The surface in question lies on a GDP-mannose pyrophosphatase from Acidobacteriota, where strands and their connecting loops meet helices near the end of the chain. The binder is a 75-residue helical miniprotein. Every structure and binding outcome here is a prediction from models of the two proteins together, not a measurement.

Target sequence: MYPRVWRRVSSHLVADCKVFTVTQRLMESENKSIDAYVVENPDWVNIIALTAEMQIVLIEQFRYGIEKVILELPGGMIDEGEDAERAARRELLEETGFSAEKFILLGISNPNPAIQNNQIYHYLAINARKTSDTDFDENESISTKLVPIKETDYLIKSGKITHSLVVSAFHYFSLWQKDFS

Starting binder: MSPAQRARVRAIRKEFYRFLRERGLSGKKGKPLSLAQKLAAAEEFARERGFDEDEAYILVLQVRVAAALGRDDDQ

Modelled complex:
């Protein structure tokens, strides 16, 4: 039996949290209805920035949701009117000071389709190099860490990288690499 | 990736390895090519096959990434 399909009949704002909103959607299917709560986000980007020395640019920052500093890829929201590649260049530069001339889209995924309506674009930035100082808001604190690409499997396997979207980005990268090896 | 795209990617790889054999750059008394030798061969291959600058750059990058990951496919 094919899964039941629902239609959105209406929705209303539940919370405005600045960078995202929460809506309550009335969903209907035949003679049934249900309320679904959705976090409304802009689309996101994620960047595997690879240096000429085959190192990956990682960042560390505090994540409110788990109240820990964790190891991640640089990334962020795509601004209104901005395409995904431009956002990837901007976020890489803003968060790390690194630039790259060529970006390759590795894949697109849904961060959490059970409750979020956005996509994330996973990019490979080639021959990345530091070209400026970072530019942080008063409340931002992001550190940059260069790691040899050959160590990334260990960082994931050992639990030092726990961000699922980061793990996904490295899987897309692995698939891209296998297509040419 | 589609089956057709996968087939094309594999064809490029096979073509590169054929290029190496035609130039006598593989099988040298059981020695694998060094990274430097593979990079030089990839650049020559791209030049001889008329790859544009982006295509050549990607081929060379793939050779470097495979070496860095220890996933070098000489077979």

## Trial 1

Assuming the V9L+Q62A+R71D variant were built, would it bind the target better than the starting design? Probably not; they are predicted to be even. Neither settles into a reliable position on the target, so there are no contacts to compare. The starting design remains the running best.

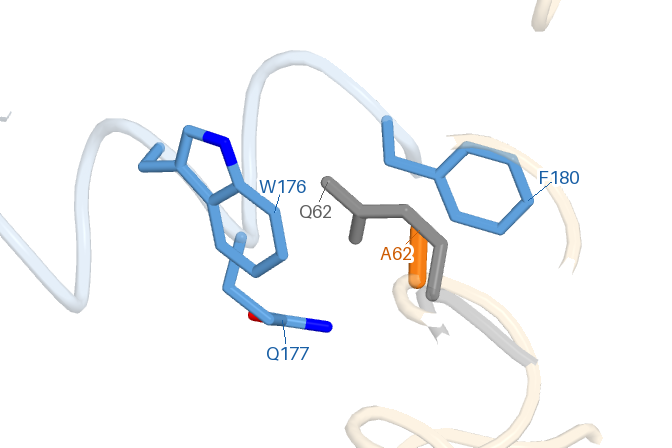
Q62A beside the target's Trp176, Gln177 and Phe180, with the old side chain gray, the new one orange and target residues blue. Here and below, any dashes link polar atoms that lie close in one sampled model; the text follows the consensus of the predictions, so the two can differ.

## Trial 2

Is M1H a gain or a loss for binding? Seemingly neither; the prediction is a wash. Histidine at the binder's first position leaves its placement just as uncertain, and methionine stays.

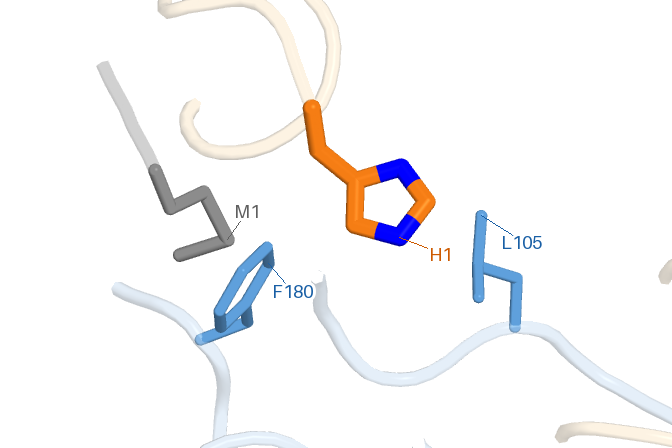
M1H with the target's Leu105 and Phe180, the old binder laid onto the new pose.

## Trial 3

Is the binder improved by D54E+L61I+L69Q? It appears not; predicted binding hardly changes. These replacements in the third helix lengthen an acid, reshape a hydrophobic side chain and make another polar. The binder still finds no definite seat, and none is kept.

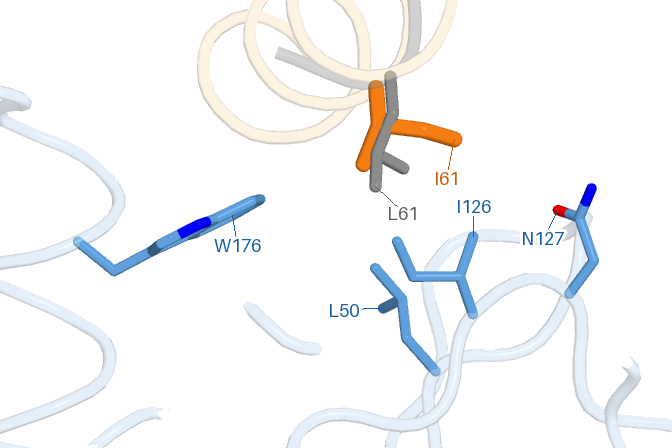
L61I with the target's Leu50, Ile126, Asn127 and Trp176.

## Trial 4

Would V9F+Y57R+L61Q beat the running best? Probably not; the models put them level. An aromatic ring in the first helix, together with charged and polar side chains in the third, still yields no trustworthy complex. The starting design stands.

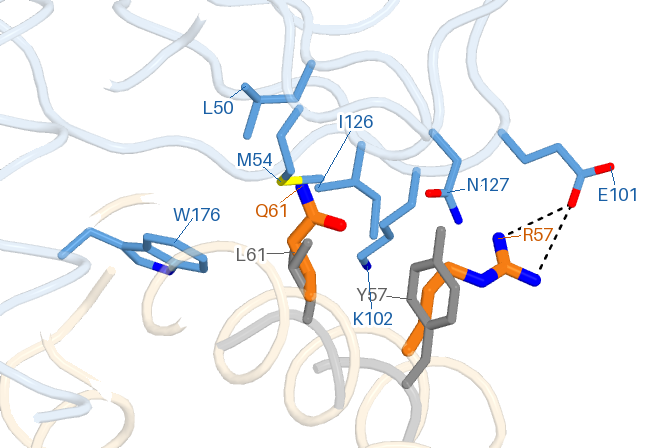
L61Q and Y57R with target residues including Leu50, Lys102, Ile126 and Asn127.

## Trial 5

Does L61F count as a gain or a loss? A plain gain, by prediction. The binder now takes a definite position, with Phe61 of its third helix against the target's Leu50, Met54, Ile126, Asn127 and Trp176.

A broad, flat ring probably covers this largely hydrophobic patch better than leucine can. That fits the lack of progress with isoleucine and glutamine, though both came with other replacements. The L61F design becomes the running best.

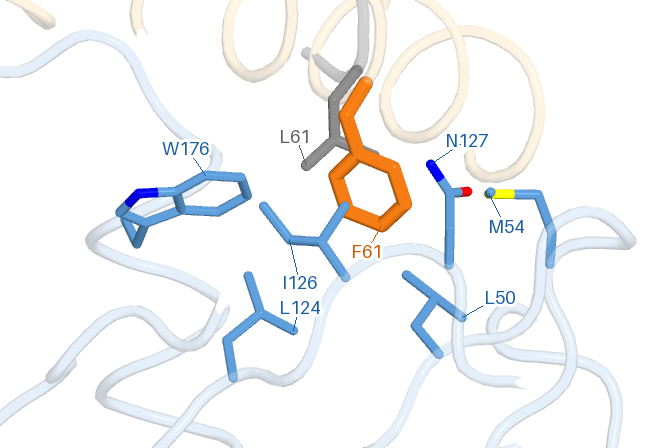
L61F among the target's Leu50, Met54, Leu124, Ile126, Asn127 and Trp176.

## Trial 6

Does K14Y+Y57Q+R71I improve the binder? It appears not; modelled binding is about the same. Position 14 makes no lasting contact either way. The binder's Tyr57 lies against the target's Lys102, Ile126 and Asn127 and hydrogen-bonds to the last, whereas glutamine only grazes Lys102 and Asn127. Ile71 gives up arginine's hydrogen bond to the target's Gln177, and the binder's Leu69 also leaves that residue.

New contact between the binder's Ile58 and the target's Lys102 may partly compensate. The running best is unchanged.

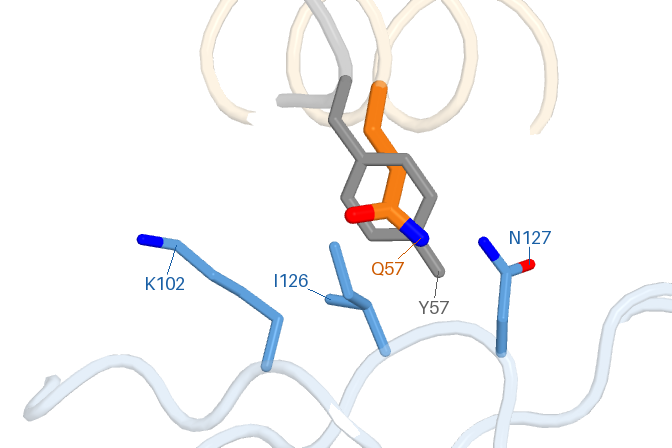
Y57Q with the target's Lys102, Ile126 and Asn127.

## Trial 7

If R10N+L69F+R71L were made, would it outdo the running best? Probably not; it is predicted to fall short, and its placement becomes unreliable. In the running best, Arg10 brushes the target's Asp179, Leu69 rests on Ile149 and Gln177, and Arg71 hydrogen-bonds to Gln177.

Removing both arginines may cost useful polar contacts, but no single replacement can be blamed. All are dropped.

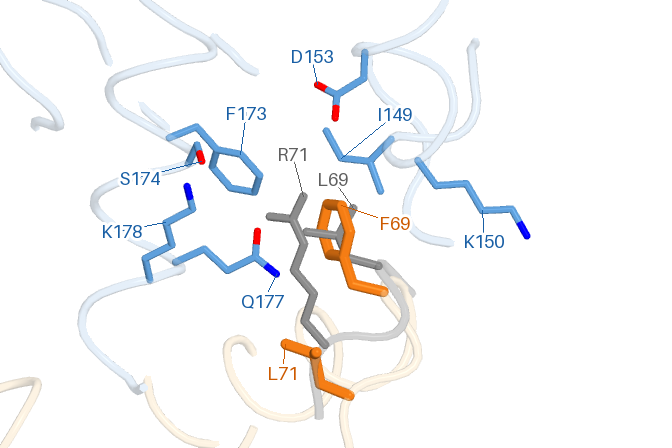
L69F and R71L with target residues including Ile149, Lys150, Phe173 and Gln177.

## Trial 8

Would you call Q62A a gain or a loss? Seemingly neither, as computed. Alanine touches the target's Trp176 just as glutamine does, while the binder's Phe61 loses touch with it. The longer side chain apparently offers no net advantage in this pose. Gln62 stays.

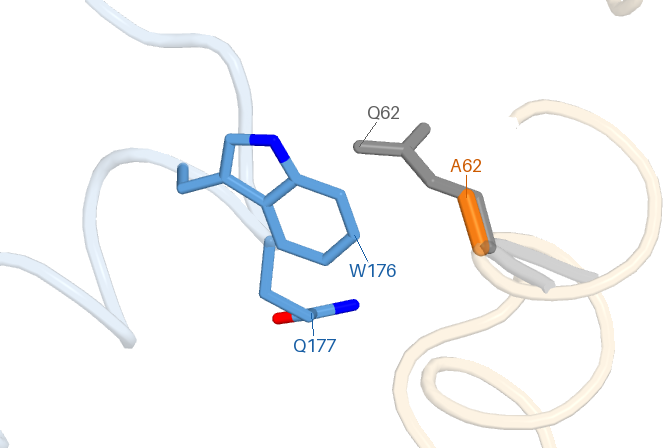
Q62A with the target's Trp176 and Gln177.

## Trial 9

Is the binder improved by E43R+L59M+A66L? It appears so, with a large predicted gain. In the second helix, Glu43 has no steady partner, but Arg43 forms a salt bridge with the target's Glu101, despite the positive Lys102 nearby. Position 59 stays clear of the target. Ala66 skims the target's Gln177, and leucine extends that light contact to Phe180 and Ser181.

The pose also shifts: the binder's Met1 meets the target's Asp179 and Phe180, Leu35 reaches Ala52, and Phe61 leaves Trp176. The charge pairing and new seating are plausible causes, but the replacements cannot be credited separately. All three carry forward.

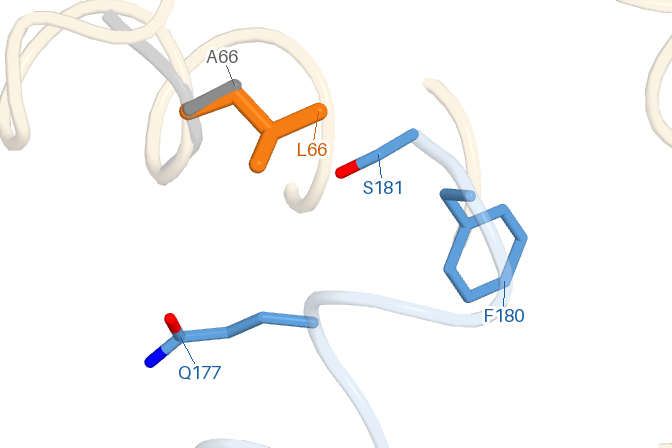
A66L with the target's Gln177, Phe180 and Ser181.

## Trial 10

Would a binder carrying I58Y+Q62M+V65A surpass the running best? Probably not; it is expected to fall far short. The binder's Ile58 fits against the target's Ile104, Ile126 and Trp176, while tyrosine keeps only Ile104. Met62 adds contact with the target's Leu124 and Phe173 but loses glutamine's hydrogen bond to the Gln177 backbone. Shrinking Val65 to alanine loosens its hold on the target's Met54.

Despite some new contacts elsewhere, the likely trouble is a poorer fit along the middle of the third helix. None is kept.

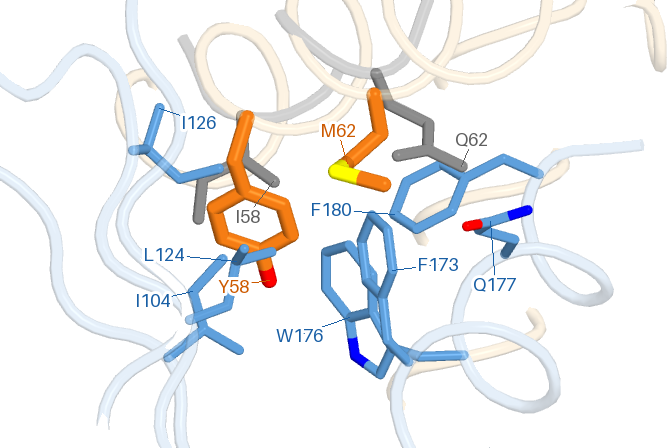
Q62M and I58Y with target residues including Ile104, Ile126, Trp176 and Phe180.

## Trial 11

Is A68V+L69F a step forward or back for binding? Seemingly forward, a plain predicted gain. Val68 keeps alanine's contact with the target's Met54 and adds Lys150. Phe69 keeps leucine's contacts with the target's Ile149 and Lys150 and adds Phe173. Among smaller rearrangements, the binder's Arg13 and Met59 settle against the target's Phe180.

Extra nonpolar bulk probably fills out this end of the interface, where even lysine offers a hydrocarbon stem to lean on. Both replacements join the running best, so L69F, also present in trial 7, is not harmful in every setting.

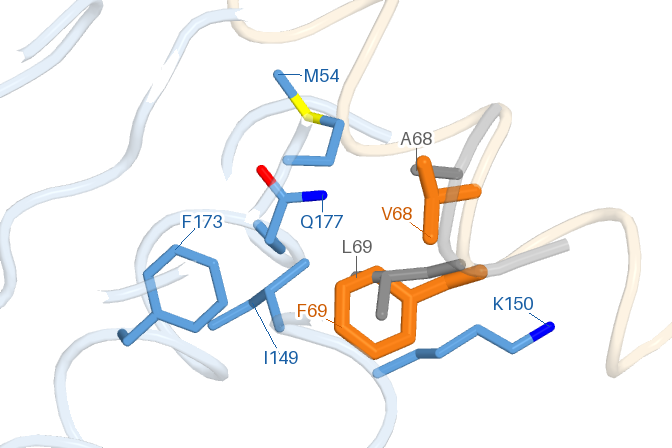
L69F and A68V with the target's Met54, Ile149, Lys150, Phe173 and Gln177.

## Trial 12

Does R10Y make a better binder? It appears not; predicted binding worsens sharply. Arg10, in the binder's first helix, hydrogen-bonds to the backbone of the target's last residue, Ser181. With tyrosine, no dependable complex emerges.

Arginine's reach and positive charge probably suit this chain end, close to the acidic Asp179. The loss in trial 7, which included asparagine here, is consistent with that. Arg10 stays.

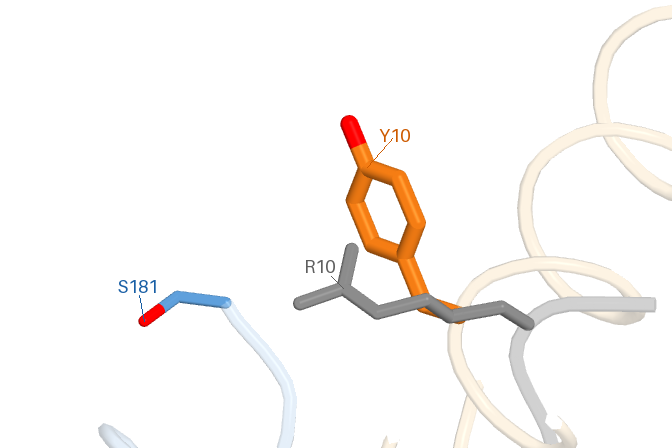
R10Y with the target's Ser181.

## Trial 13

Supposing M1R+L39R+F69K were built, would it beat the running best? Probably not; it is predicted to be far weaker, with no settled position. Three hydrophobic side chains turn positive: Met1, which rests on the target's Asp179; Leu39, which grazes Asn127; and Phe69, which lies against Ile149, Lys150 and Phe173.

Lysine at 69 would put a charge against nonpolar residues and beside another lysine. That makes it a reasonable suspect, though it is not tested alone. The variant is set aside.

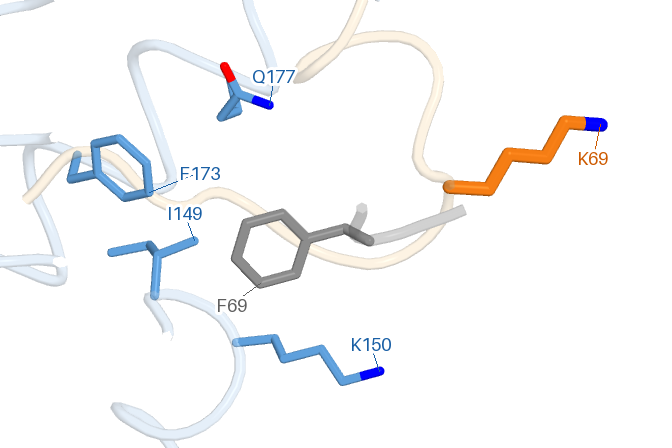
F69K laid onto the earlier design's pose, with the target's Ile149, Lys150, Phe173 and Gln177.

## Trial 14

On the present running best, is Q62A a gain or a loss? Seemingly a plain gain, in the models. Alanine gives up glutamine's hydrogen bonds to the target's Gln177 and Trp176 backbone but still touches Trp176 and Phe180. The binder's Met1 gains a backbone hydrogen bond to the target's Asp179 and contact with Phe180. Its Arg13 trades packing against Phe180 for a hydrogen bond to that residue's backbone, while Met59 and Val63 lose contact with it.

A small side chain may let the target's last helix settle more comfortably. Q62A makes no clear difference in trials 1 and 8, so its benefit seems to depend on the surrounding interface. It is kept.

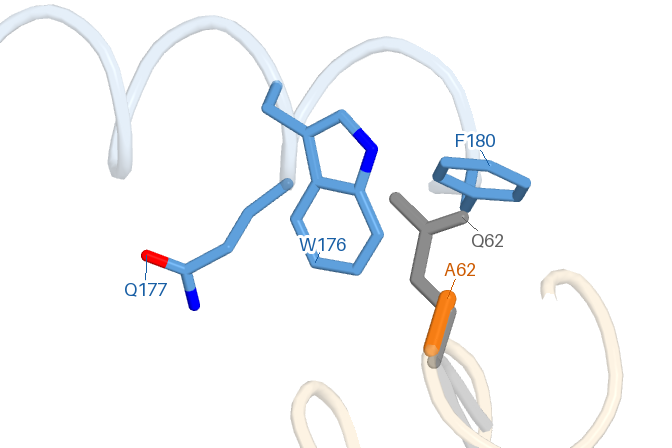
Q62A with the target's Trp176, Gln177 and Phe180.

## Trial 15

Is the binder improved by F69L? It appears not; predicted binding stays about level. Leucine keeps the ring's contacts with the target's Ile149 and Lys150 but not Gln177, which the binder's Val65 also leaves. Either hydrophobic side chain seems adequate, hinting that Val68 may matter more in trial 11. Phe69 stays.

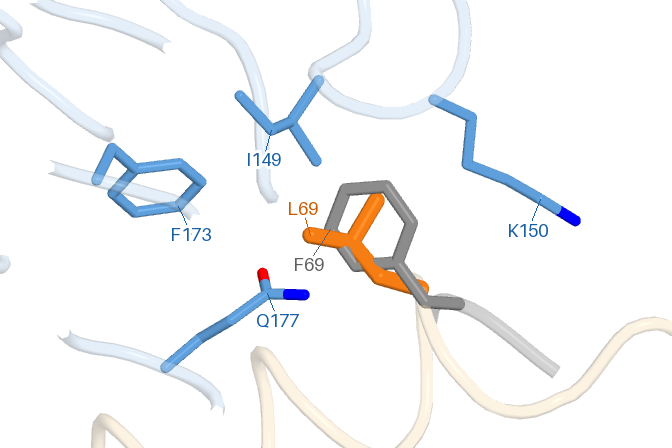
F69L with the target's Ile149, Lys150, Phe173 and Gln177.

## What the predictions favor

The best design overall comes from trial 14 and carries E43R+L59M+L61F+Q62A+A66L+A68V+L69F. It has a well-defined modelled interface and is predicted to bind far better than the start.

Final binder: MSPAQRARVRAIRKEFYRFLRERGLSGKKGKPLSLAQKLAAAREFARERGFDEDEAYIMVFAVRVLAVFGRDDDQ

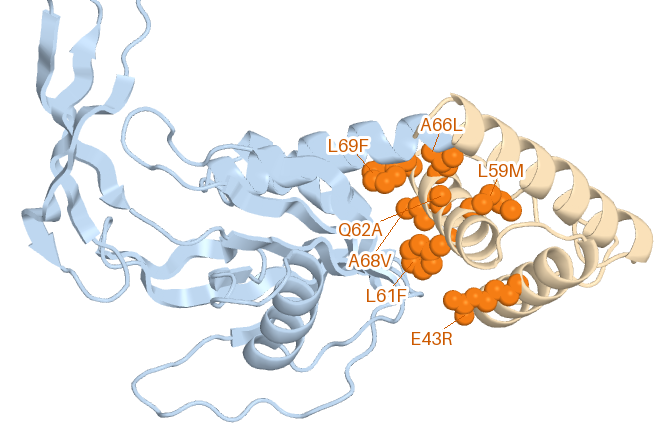
The final complex, with the target pale blue, the binder pale orange and side chains that differ from the start as orange spheres.

The predictions favor a largely hydrophobic face on the binder's third helix, anchored by phenylalanine at 61 against the target's Leu50, Met54, Ile126 and Asn127. Around it, Ile58 covers the target's Ile104 and Ile126, Val65 and Val68 meet Met54, and Leu66 meets Gln177 and Phe180. Once these are in place, position 62 does best with alanine against the target's Trp176 and Phe180. Position 69 accepts phenylalanine or leucine beside the target's Ile149 and Lys150.

At the edges, the models favor complementary polar groups. The binder's Arg43 pairs with the target's Glu101, Asp54 with Lys102, and Arg6 with Asp179, though none is tested alone. Arginine at 10 is worth keeping, even though it shows no steady contact in the final model.

The clearest thing to avoid is tyrosine at 10. On the weaker evidence of combined replacements, the predictions also disfavor positive charges in place of the hydrophobic residues at 1, 39 and 69, and bulkier side chains at 58 and 62 together with a smaller one at 65.